Mutations in a minibinder against REP-associated tyrosine transposase

The target was REP-associated tyrosine transposase from Bacillota, or possibly one domain of it.

Target sequence: MPREARKKSKTGIYHIIWRGANRQEIFHDNEDWTKFLEILKKYKKNCELIIYAWCLMSNHVHLLIKEGNENISATMKRIGVSYVGYYNWKYRTTGHLFQDRFKSEGIENRKYFLTVVRYIHQNPVKAGMVNQPAEWRWSSYRGY

Starting binder sequence: MSLEEFAGLSYKEKYKRLKEAVKRGDKKAVRDLRRYFLNRANEDFDEEEEEEESEEEVEFIMEMIELLNDYFFDLL

Modelled complex:
């Protein structure tokens, strides 16, 4: 069956959710979370990506980002390839770590932008991992 | 500047002060202003209060969010 093309955002701003394949964990220790942030830093610079919010859960990531000098799918592919290379080297695994496609939603309304920021920061609380956002080390709530 | 004084500024003035702290490399000021700003921004999830920021205010909030993330990743 043919895949549907991603809807382009008029603002270039996307809310992205990307999950581990088969709901597997993608981060196991602090080094793994830190590595993903380092890769984000690299492509933030190289692709002129603007990062507004992020939350790294154990088996998926939330990003609120504005695409830069290339489309969002190309940038996300670079990020994924880089992290999967690290992961497979460290854990002696092969193949795909993430689901084949990430979910994305274009953010066309400024008020909704703020709603998404709050949603991303509340995710660890809603998942029952912590009682308040400040308790989760791996989100932009604490990194801000 | 005290956090109480910062709290009284408009979003435009808050952005200006945060930008100045980042520019001069004042890590303590950025951390203190960031934590205050984030606490206030996330309080807007109060379902009992339907206060709407103007589009101009939202724009400054977006600019401050971008600035804080740039600062974080620059220091990472």
């Amino acid at each position: 069956m043919p895949r549907e093309a991603r809807k382009k955002s008029k603002t270039g701003i996307y809310h992205i959710i990307w999950r581990g394949a088969n709901r597997q964990e993608i981060f196991h220790d602090n080094e793994d979370w830190t590595k993903f942030l380092e890769i984000l830093k690299k492509y933030k610079k190289n692709c002129e990506l603007i990062i507004y919010a992020w939350c790294l859960m154990s088996n998926h990531v939330h990003l609120l980002i504005k695409e830069g000098n290339e489309n969002i799918s190309a940038t996300m592919k670079r990020i994924g390839v880089s992290y999967v290379g690290y992961y497979n080297w460290k854990y002696r695994t092969t193949g795909h770590l993430f689901q084949d496609r990430f979910k994305s939603e274009g953010i066309e309304n400024r008020k909704y932008f703020l709603t998404v920021v709050r949603y991303i920061h509340q995710n660890p609380v809603k998942a029952g991992m912590v009682n308040q956002p400040a308790e989760w080390r791996w989100s932009s709530y604490r990194g801000y | 500047m005290s956090l109480e004084e910062f709290a009284g500024l408009s979003y435009k003035e808050k952005y200006k002060r945060l930008k100045e702290a980042v520019k001069r490399g004042d890590k303590k000021a950025v951390r203190d202003l960031r934590r205050y700003f984030l606490n206030r921004a996330n309080e807007d999830f109060d379902e009992e209060e339907e206060e709407e920021e103007s589009e101009e205010e939202v724009e400054f909030i977006m600019e401050m969010i971008e600035l804080l993330n740039d600062y974080f990743f620059d220091l990472l």

Every structure and effect described here was predicted, and none rests on a binding measurement.

Mutant 1. The binder had glutamine in place of Glu53 and alanine in place of Leu68. The backbone of Glu53, in a loop, had hydrogen-bonded to the target's Lys111, and Leu68, in helix 5, had rested against the target's Tyr144. For this mutant, the interface was predicted to bind much as the starting design's did. Neither new residue held a contact, but the binder's Arg31 reached Tyr144 and its Leu38 met the target's His121, which may have offset the losses. The starting design was kept.

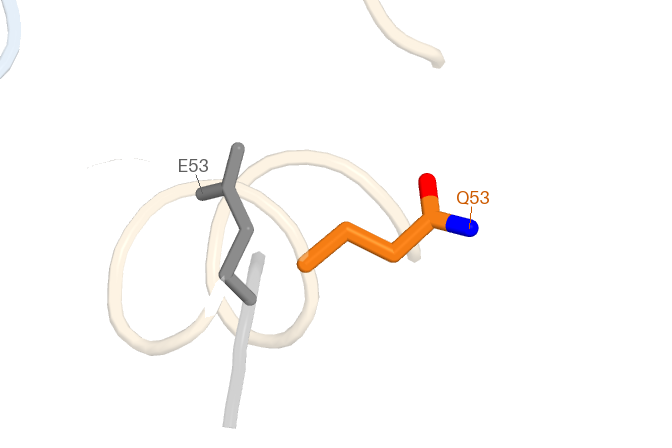
Glutamine in place of Glu53, with the old side chain gray and the new one orange; target residues, blue in these close-ups, were too distant to draw here. These views use one predicted model apiece and draw its polar contacts as dashes; a bond that most other predictions lack is treated as absent in the text.

Mutant 2. Methionine went in place of the binder's Phe45, a loop residue lying against the target's Arg118, and alanine in place of Glu55, which grazed the target's Arg110. With these mutations, the modelled complex seemed about as tightly bound, so neither was kept. Met45 made no lasting contact, and Ala55 still only brushed Arg110. The ring's contact with Arg118 was apparently dispensable.

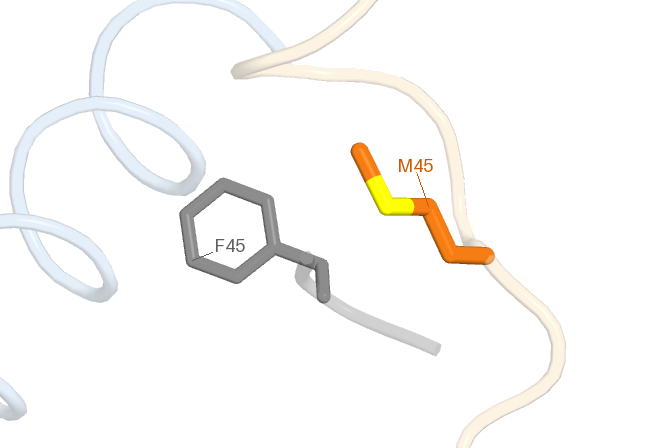
Methionine in place of Phe45, with no target residue near enough to draw.

Mutant 3. This binder carried arginine in place of Phe45, the neighbor of the target's Arg118, and tyrosine in place of Asp70, which had formed a salt bridge from helix 5 to the target's Lys44. The predicted effect was that binding got far weaker, and the pair was dropped. No reliable arrangement of the complex emerged. Arg45 may have been repelled by Arg118, and tyrosine could not supply the charge that had paired with Lys44, but either mutation could have been responsible.

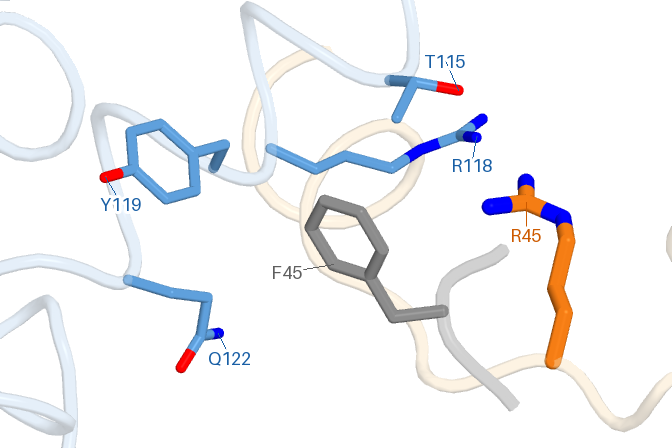
Arginine in place of Phe45, overlaid on the earlier pose beside the target's Thr115, Arg118, Tyr119 and Gln122.

Mutant 4. The mutations were leucine in place of Asn39 and serine in place of Phe73. From binder helix 3, Asn39 had hydrogen-bonded to the target's Tyr141. Phe73, in helix 5, had nestled among the target's Leu37, Leu40, Lys41, Lys44, Ile51 and Trp54, with a backbone hydrogen bond to Lys41. The mutant's computed affinity was lower than that of the starting design, which stayed in use. The binder shifted on the target, Leu39 had no stable partner, and Ser73 scarcely reached Lys41. Leucine's side chain cannot hydrogen-bond and serine is too small to fill a hydrophobic pocket, so both probably cost something.

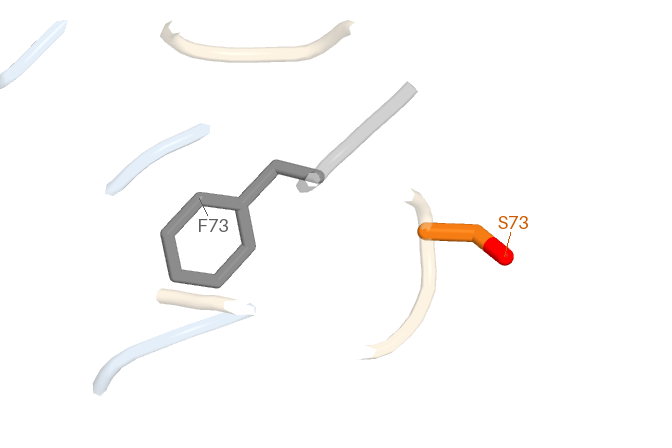
Serine in place of Phe73, with no target residue within drawing range.

Mutant 5. Isoleucine went in place of the binder's Ala41, whose backbone hydrogen-bonded from helix 3 to the target's Arg118, and phenylalanine in place of Val58, which lay in helix 5 against the target's Arg110 and Leu114. This pair tended to improve predicted binding, and the mutant became the best design so far. Ile41 kept the backbone bond, while Phe58 held valine's partners and added the target's Phe113. Nearby, the binder's Glu55 settled against Arg110 and its Met62 against the target's Tyr52, though its Ile61 left Leu114. The larger ring plausibly covered this nonpolar patch more fully, but its contribution could not be separated from that of Ile41.

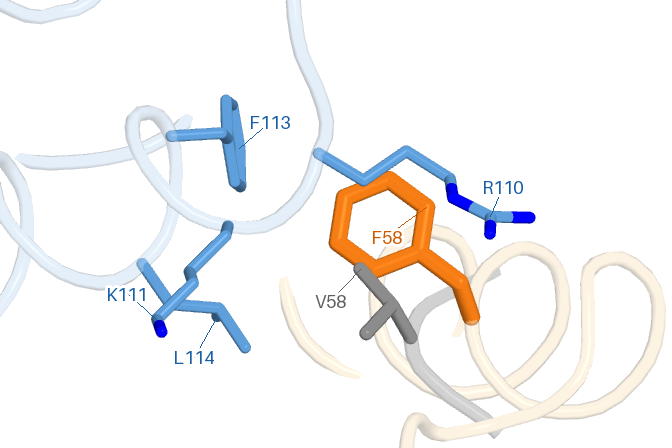
Phenylalanine in place of Val58, with the target's Arg110, Lys111, Phe113 and Leu114.

Mutant 6. The binder had valine in place of Phe58 and phenylalanine in place of Met62, one helical turn away. Phe58 had covered the target's Arg110, Phe113 and Leu114, and Met62 had touched its Tyr52 and Phe113. For this mutant, the modelled interface bound worse than in the best design so far, and it was set aside. Val58 reached only Arg110. Phe62 kept methionine's partners and added the target's Ile13, but the binder's Asn39 lost its bond to the target's Tyr141. A ring at position 62 apparently could not stand in for one at 58.

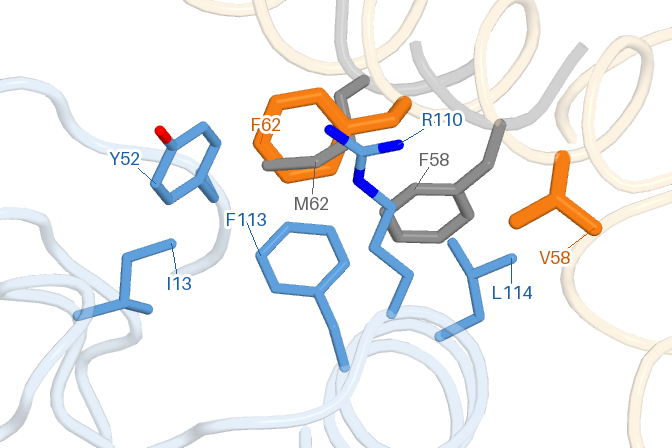
Phenylalanine in place of Met62 and valine in place of Phe58, with the target's Ile13, Tyr52, Arg110, Phe113 and Leu114.

Mutant 7. This binder carried asparagine in place of Arg34 and glutamate in place of Asp74. Arg34, in helix 3, had hydrogen-bonded to the backbone of the target's Arg142 and leaned on its Tyr144, while Asp74 had skimmed its Lys41. With these mutations, the predicted complex seemed just about as tightly bound, and the best design so far stood. Asn34 bonded to the backbone of the target's Tyr141 instead, and Glu74 remained marginal. A shorter polar side chain could seemingly serve at position 34, perhaps helped by new bonds from the backbone of the binder's Leu68 and Phe72 to Tyr144.

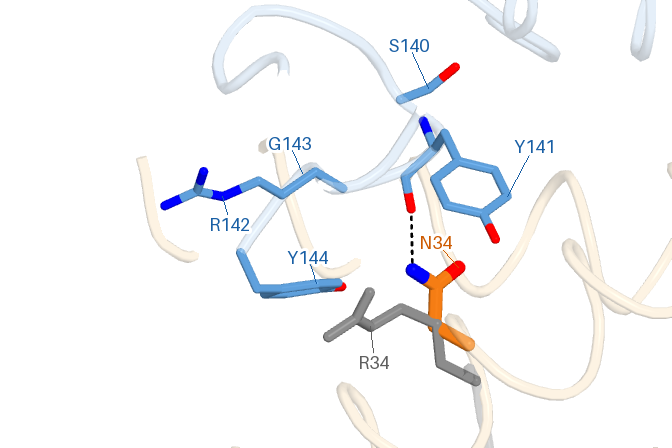
Asparagine in place of Arg34, with the target's Ser140 through Tyr144.

Mutant 8. Phenylalanine went in place of the binder's Leu38, which sat in helix 3 against the target's Tyr141, and tyrosine in place of Glu55, which sat against the target's Arg110. The expected effect was that binding got weaker, so neither was retained. Both rings kept the old partners, but hydrogen bonds from the binder's Asn39 to Tyr141 and from its Asn69 to the target's Trp54 disappeared. The added bulk may have nudged these polar groups out of alignment.

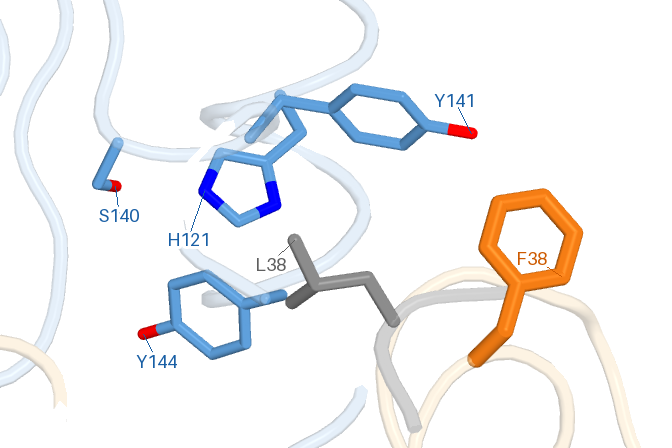
Phenylalanine in place of Leu38, with the target's His121, Ser140, Tyr141 and Tyr144.

Mutant 9. The binder had aspartate in place of Asn42, which rested on the target's Tyr141, and valine in place of Phe58, which spanned the target's Arg110, Phe113 and Leu114. Its predicted affinity was lower than that of the best design so far, and it was discarded. Asp42 hydrogen-bonded to Tyr141, while the binder's Asn39 stopped doing so. Val58 kept Arg110 and Leu114 but missed Phe113. Both returns to valine had now fared worse, which suggested that the larger side chain mattered, although each came with another mutation.

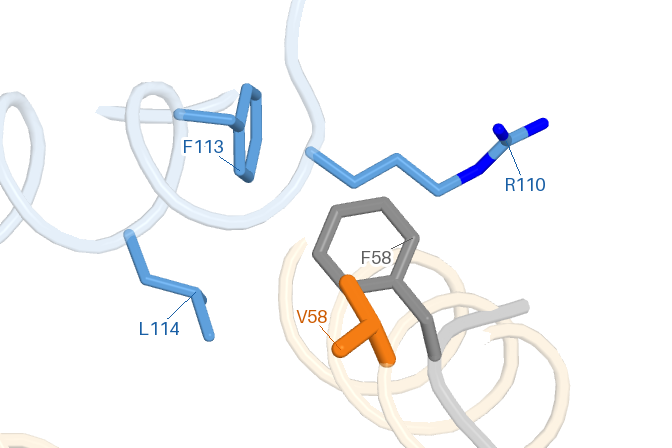
Valine in place of Phe58, with the target's Arg110, Phe113 and Leu114.

Mutant 10. The mutations, both in binder helix 3, were phenylalanine in place of Arg34 and isoleucine in place of Asp44. Arg34 had engaged the target's Tyr144 and the backbone of its Arg142, and Asp44 had no regular partner. This pair tended to worsen predicted binding greatly and was dropped. The binder could not be placed with confidence. Unlike arginine or asparagine, phenylalanine has no side-chain donor for the target's backbone, which may explain the result, though Ile44 could also have contributed.

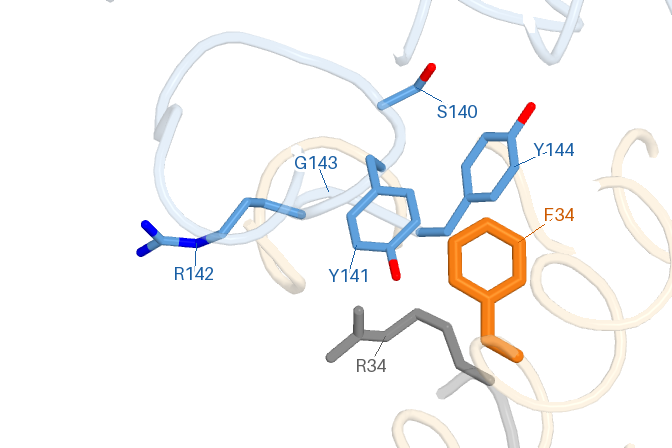
Phenylalanine in place of Arg34, overlaid on the earlier pose beside the target's Ser140 through Tyr144.

Mutant 11. Aspartate went in place of the binder's Glu53, which by then had no persistent contact, and histidine in place of Asp70, the salt-bridge partner of the target's Lys44. For this mutant, the interface was computed to bind worse, leaving the best design so far unchanged. Asp53 stayed clear of the target, His70 made only a hydrogen bond to Lys44, and the binder's Asn39 lost the target's Tyr141. As in mutant 3, the missing negative charge opposite Lys44 was a likely cost.

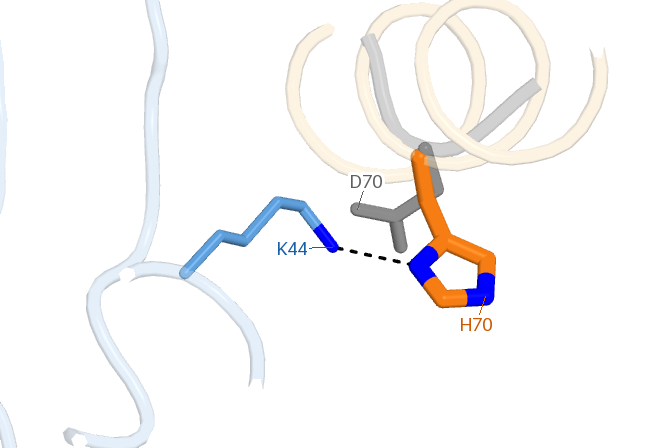
Histidine in place of Asp70, with the target's Lys44.

Mutant 12. This binder carried glutamate in place of Ile41, whose backbone bonded to the target's Arg118, and tyrosine in place of Phe73, which filled the pocket around the target's Leu37, Leu40, Ile51 and Trp54. With these mutations, the complex seemed far more loosely bound in the prediction, and both were abandoned. No dependable pose was found. The tyrosine hydroxyl may have been hard to bury in the nonpolar pocket, but the new charge at position 41 could not be ruled out.

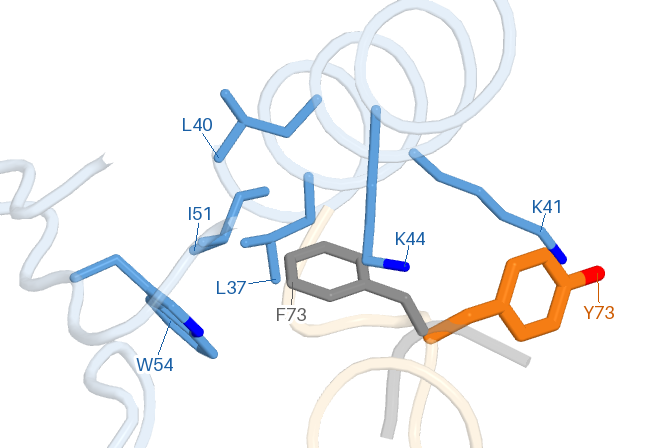
Tyrosine in place of Phe73, overlaid on the earlier pose among the target's Leu37, Leu40, Lys41, Lys44, Ile51 and Trp54.

Mutant 13. The binder had phenylalanine in place of Leu38, which touched the target's Tyr141, and leucine in place of Phe73, the occupant of the pocket beside the target's Trp54. The predicted effect was that binding got much weaker, and the mutant was not kept. Phe38 moved to the target's Tyr144, and the binder's Asn39 lost Tyr141. Leu73 retained the target's Lys41 and Trp54 but missed its Leu37, Leu40, Lys44 and Ile51. Hydrophobicity alone seemed insufficient for this pocket, although Phe38 had also appeared in mutant 8 and may have shared the blame.

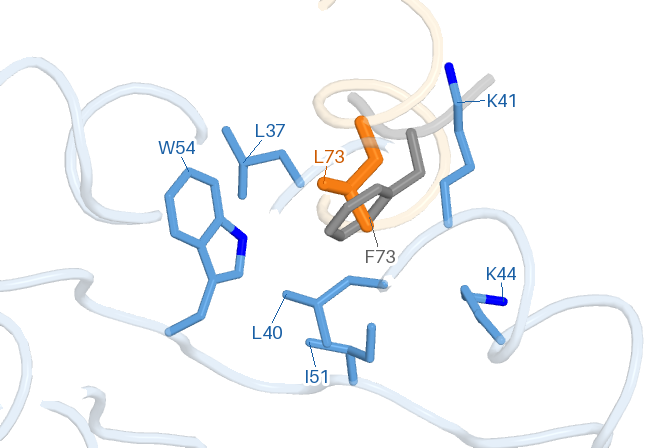
Leucine in place of Phe73, with the target's Leu37, Leu40, Lys41, Lys44, Ile51 and Trp54.

Mutant 14. Tyrosine went in place of the binder's Asp46, a loop residue without a lasting contact, and phenylalanine in place of Met62, which touched the target's Tyr52 and Phe113. The mutant's modelled affinity was lower than that of the best design so far, so it was set aside. Tyr46 found no partner, and Phe62 again added the target's Ile13. The contacts did not explain the decline, though a rigid ring might fit here less comfortably than flexible methionine.

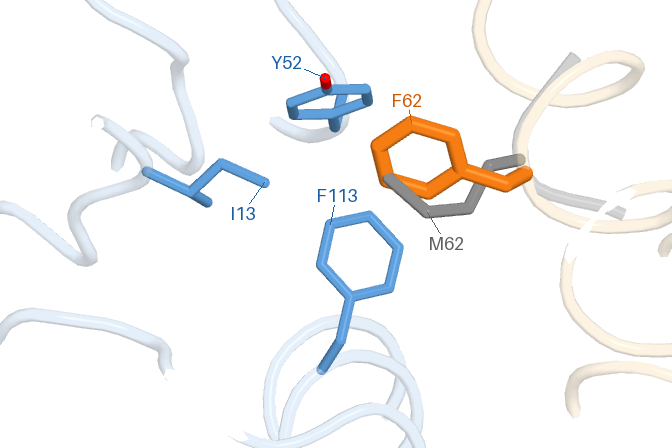
Phenylalanine in place of Met62, with the target's Ile13, Tyr52 and Phe113.

Mutant 15. The mutations were glutamate in place of the binder's Asp46, which had no steady partner, and valine in place of Phe73, whose ring lay among the target's Leu37, Leu40, Ile51 and Trp54. This pair tended to worsen computed binding sharply and was dropped. No trustworthy pose resulted. Because the loop mutation was conservative, the likelier cause was that short, branched valine left the pocket underfilled.

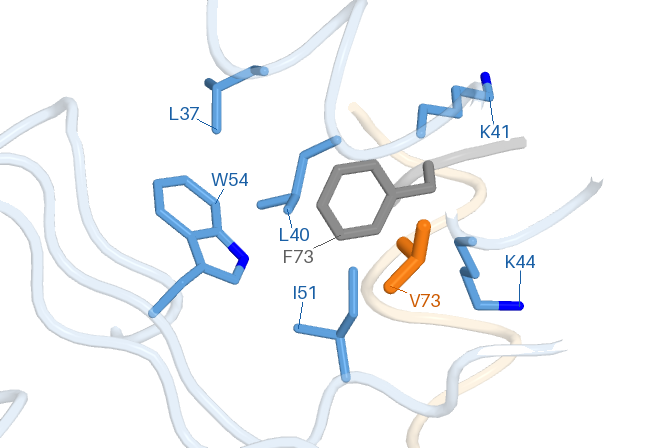
Valine in place of Phe73, overlaid on the earlier pose among the target's Leu37, Leu40, Lys41, Lys44, Ile51 and Trp54.

Mutant 16. The binder had leucine in place of Phe45 and leucine in place of Glu53. In the best design so far, neither of these loop residues held a contact with the target. For this mutant, the interface was predicted to bind better, and both mutations were kept. Leu45 only brushed the target's Arg118, and Leu53 had no stable partner. However, the binder's Glu50, in helix 4, gained a salt bridge to Arg118, and its Phe58 traded the target's Phe113 for Lys111. The benefit was probably indirect, perhaps from the loops repositioning helix 4, and could not be assigned to either leucine.

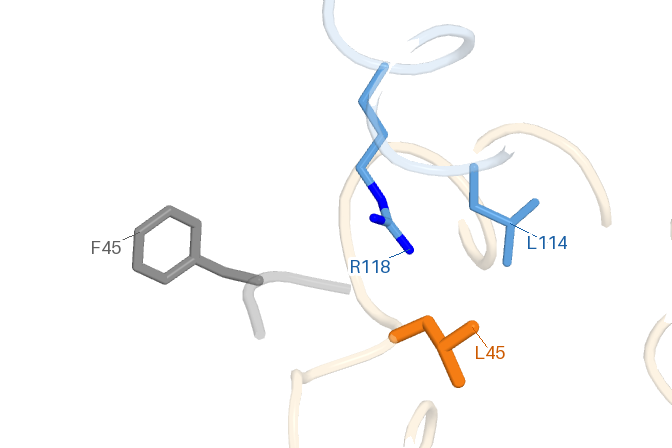
Leucine in place of Phe45, with the target's Leu114 and Arg118.

Mutant 16 was the best design overall, differing from the start at Ile41, Leu45, Leu53 and Phe58. Its interface was modelled with confidence, and its predicted binding was far better than the starting design's.

Final binder sequence: MSLEEFAGLSYKEKYKRLKEAVKRGDKKAVRDLRRYFLNRINEDLDEEEEEELSEEEFEFIMEMIELLNDYFFDLL

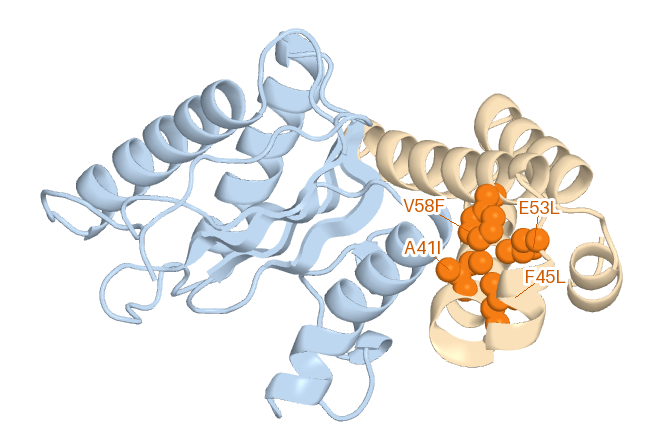
The final complex, with the target pale blue, the binder pale orange and the side chains that differ from the start as orange spheres.

The predictions favored a binder that anchored helix 5 with two phenylalanines. Phe73 filled the pocket around the target's Leu37, Leu40, Ile51 and Trp54, and every mutant with a smaller or more polar residue there fared worse. Phe58 covered the target's Arg110, Lys111 and Leu114, where valine seemed too small. Between these anchors, methionine was preferred to phenylalanine at position 62, and Asn69 hydrogen-bonded to the target's Trp54 and the backbone of its Tyr52.

Around this core, the predictions favored acidic binder residues facing the target's basic ones: Asp70 opposite Lys44, Glu50 opposite Arg118, Glu51 opposite Lys111 and Glu59 opposite Arg110. In helix 3 they favored a hydrogen-bond donor at position 34, leucine at 38, isoleucine at 41, and an Asn39 able to reach the target's Tyr141, a bond missing from many of the poorer mutants. Leucines suited loop positions 45 and 53 despite making little contact. The changes to avoid were replacing Phe73, shrinking Phe58, removing the charge at 70, introducing rings at 34, 38 or 62, and possibly placing a positive charge near the target's Arg118. Since mutations always came in pairs, each of these preferences remained an inference.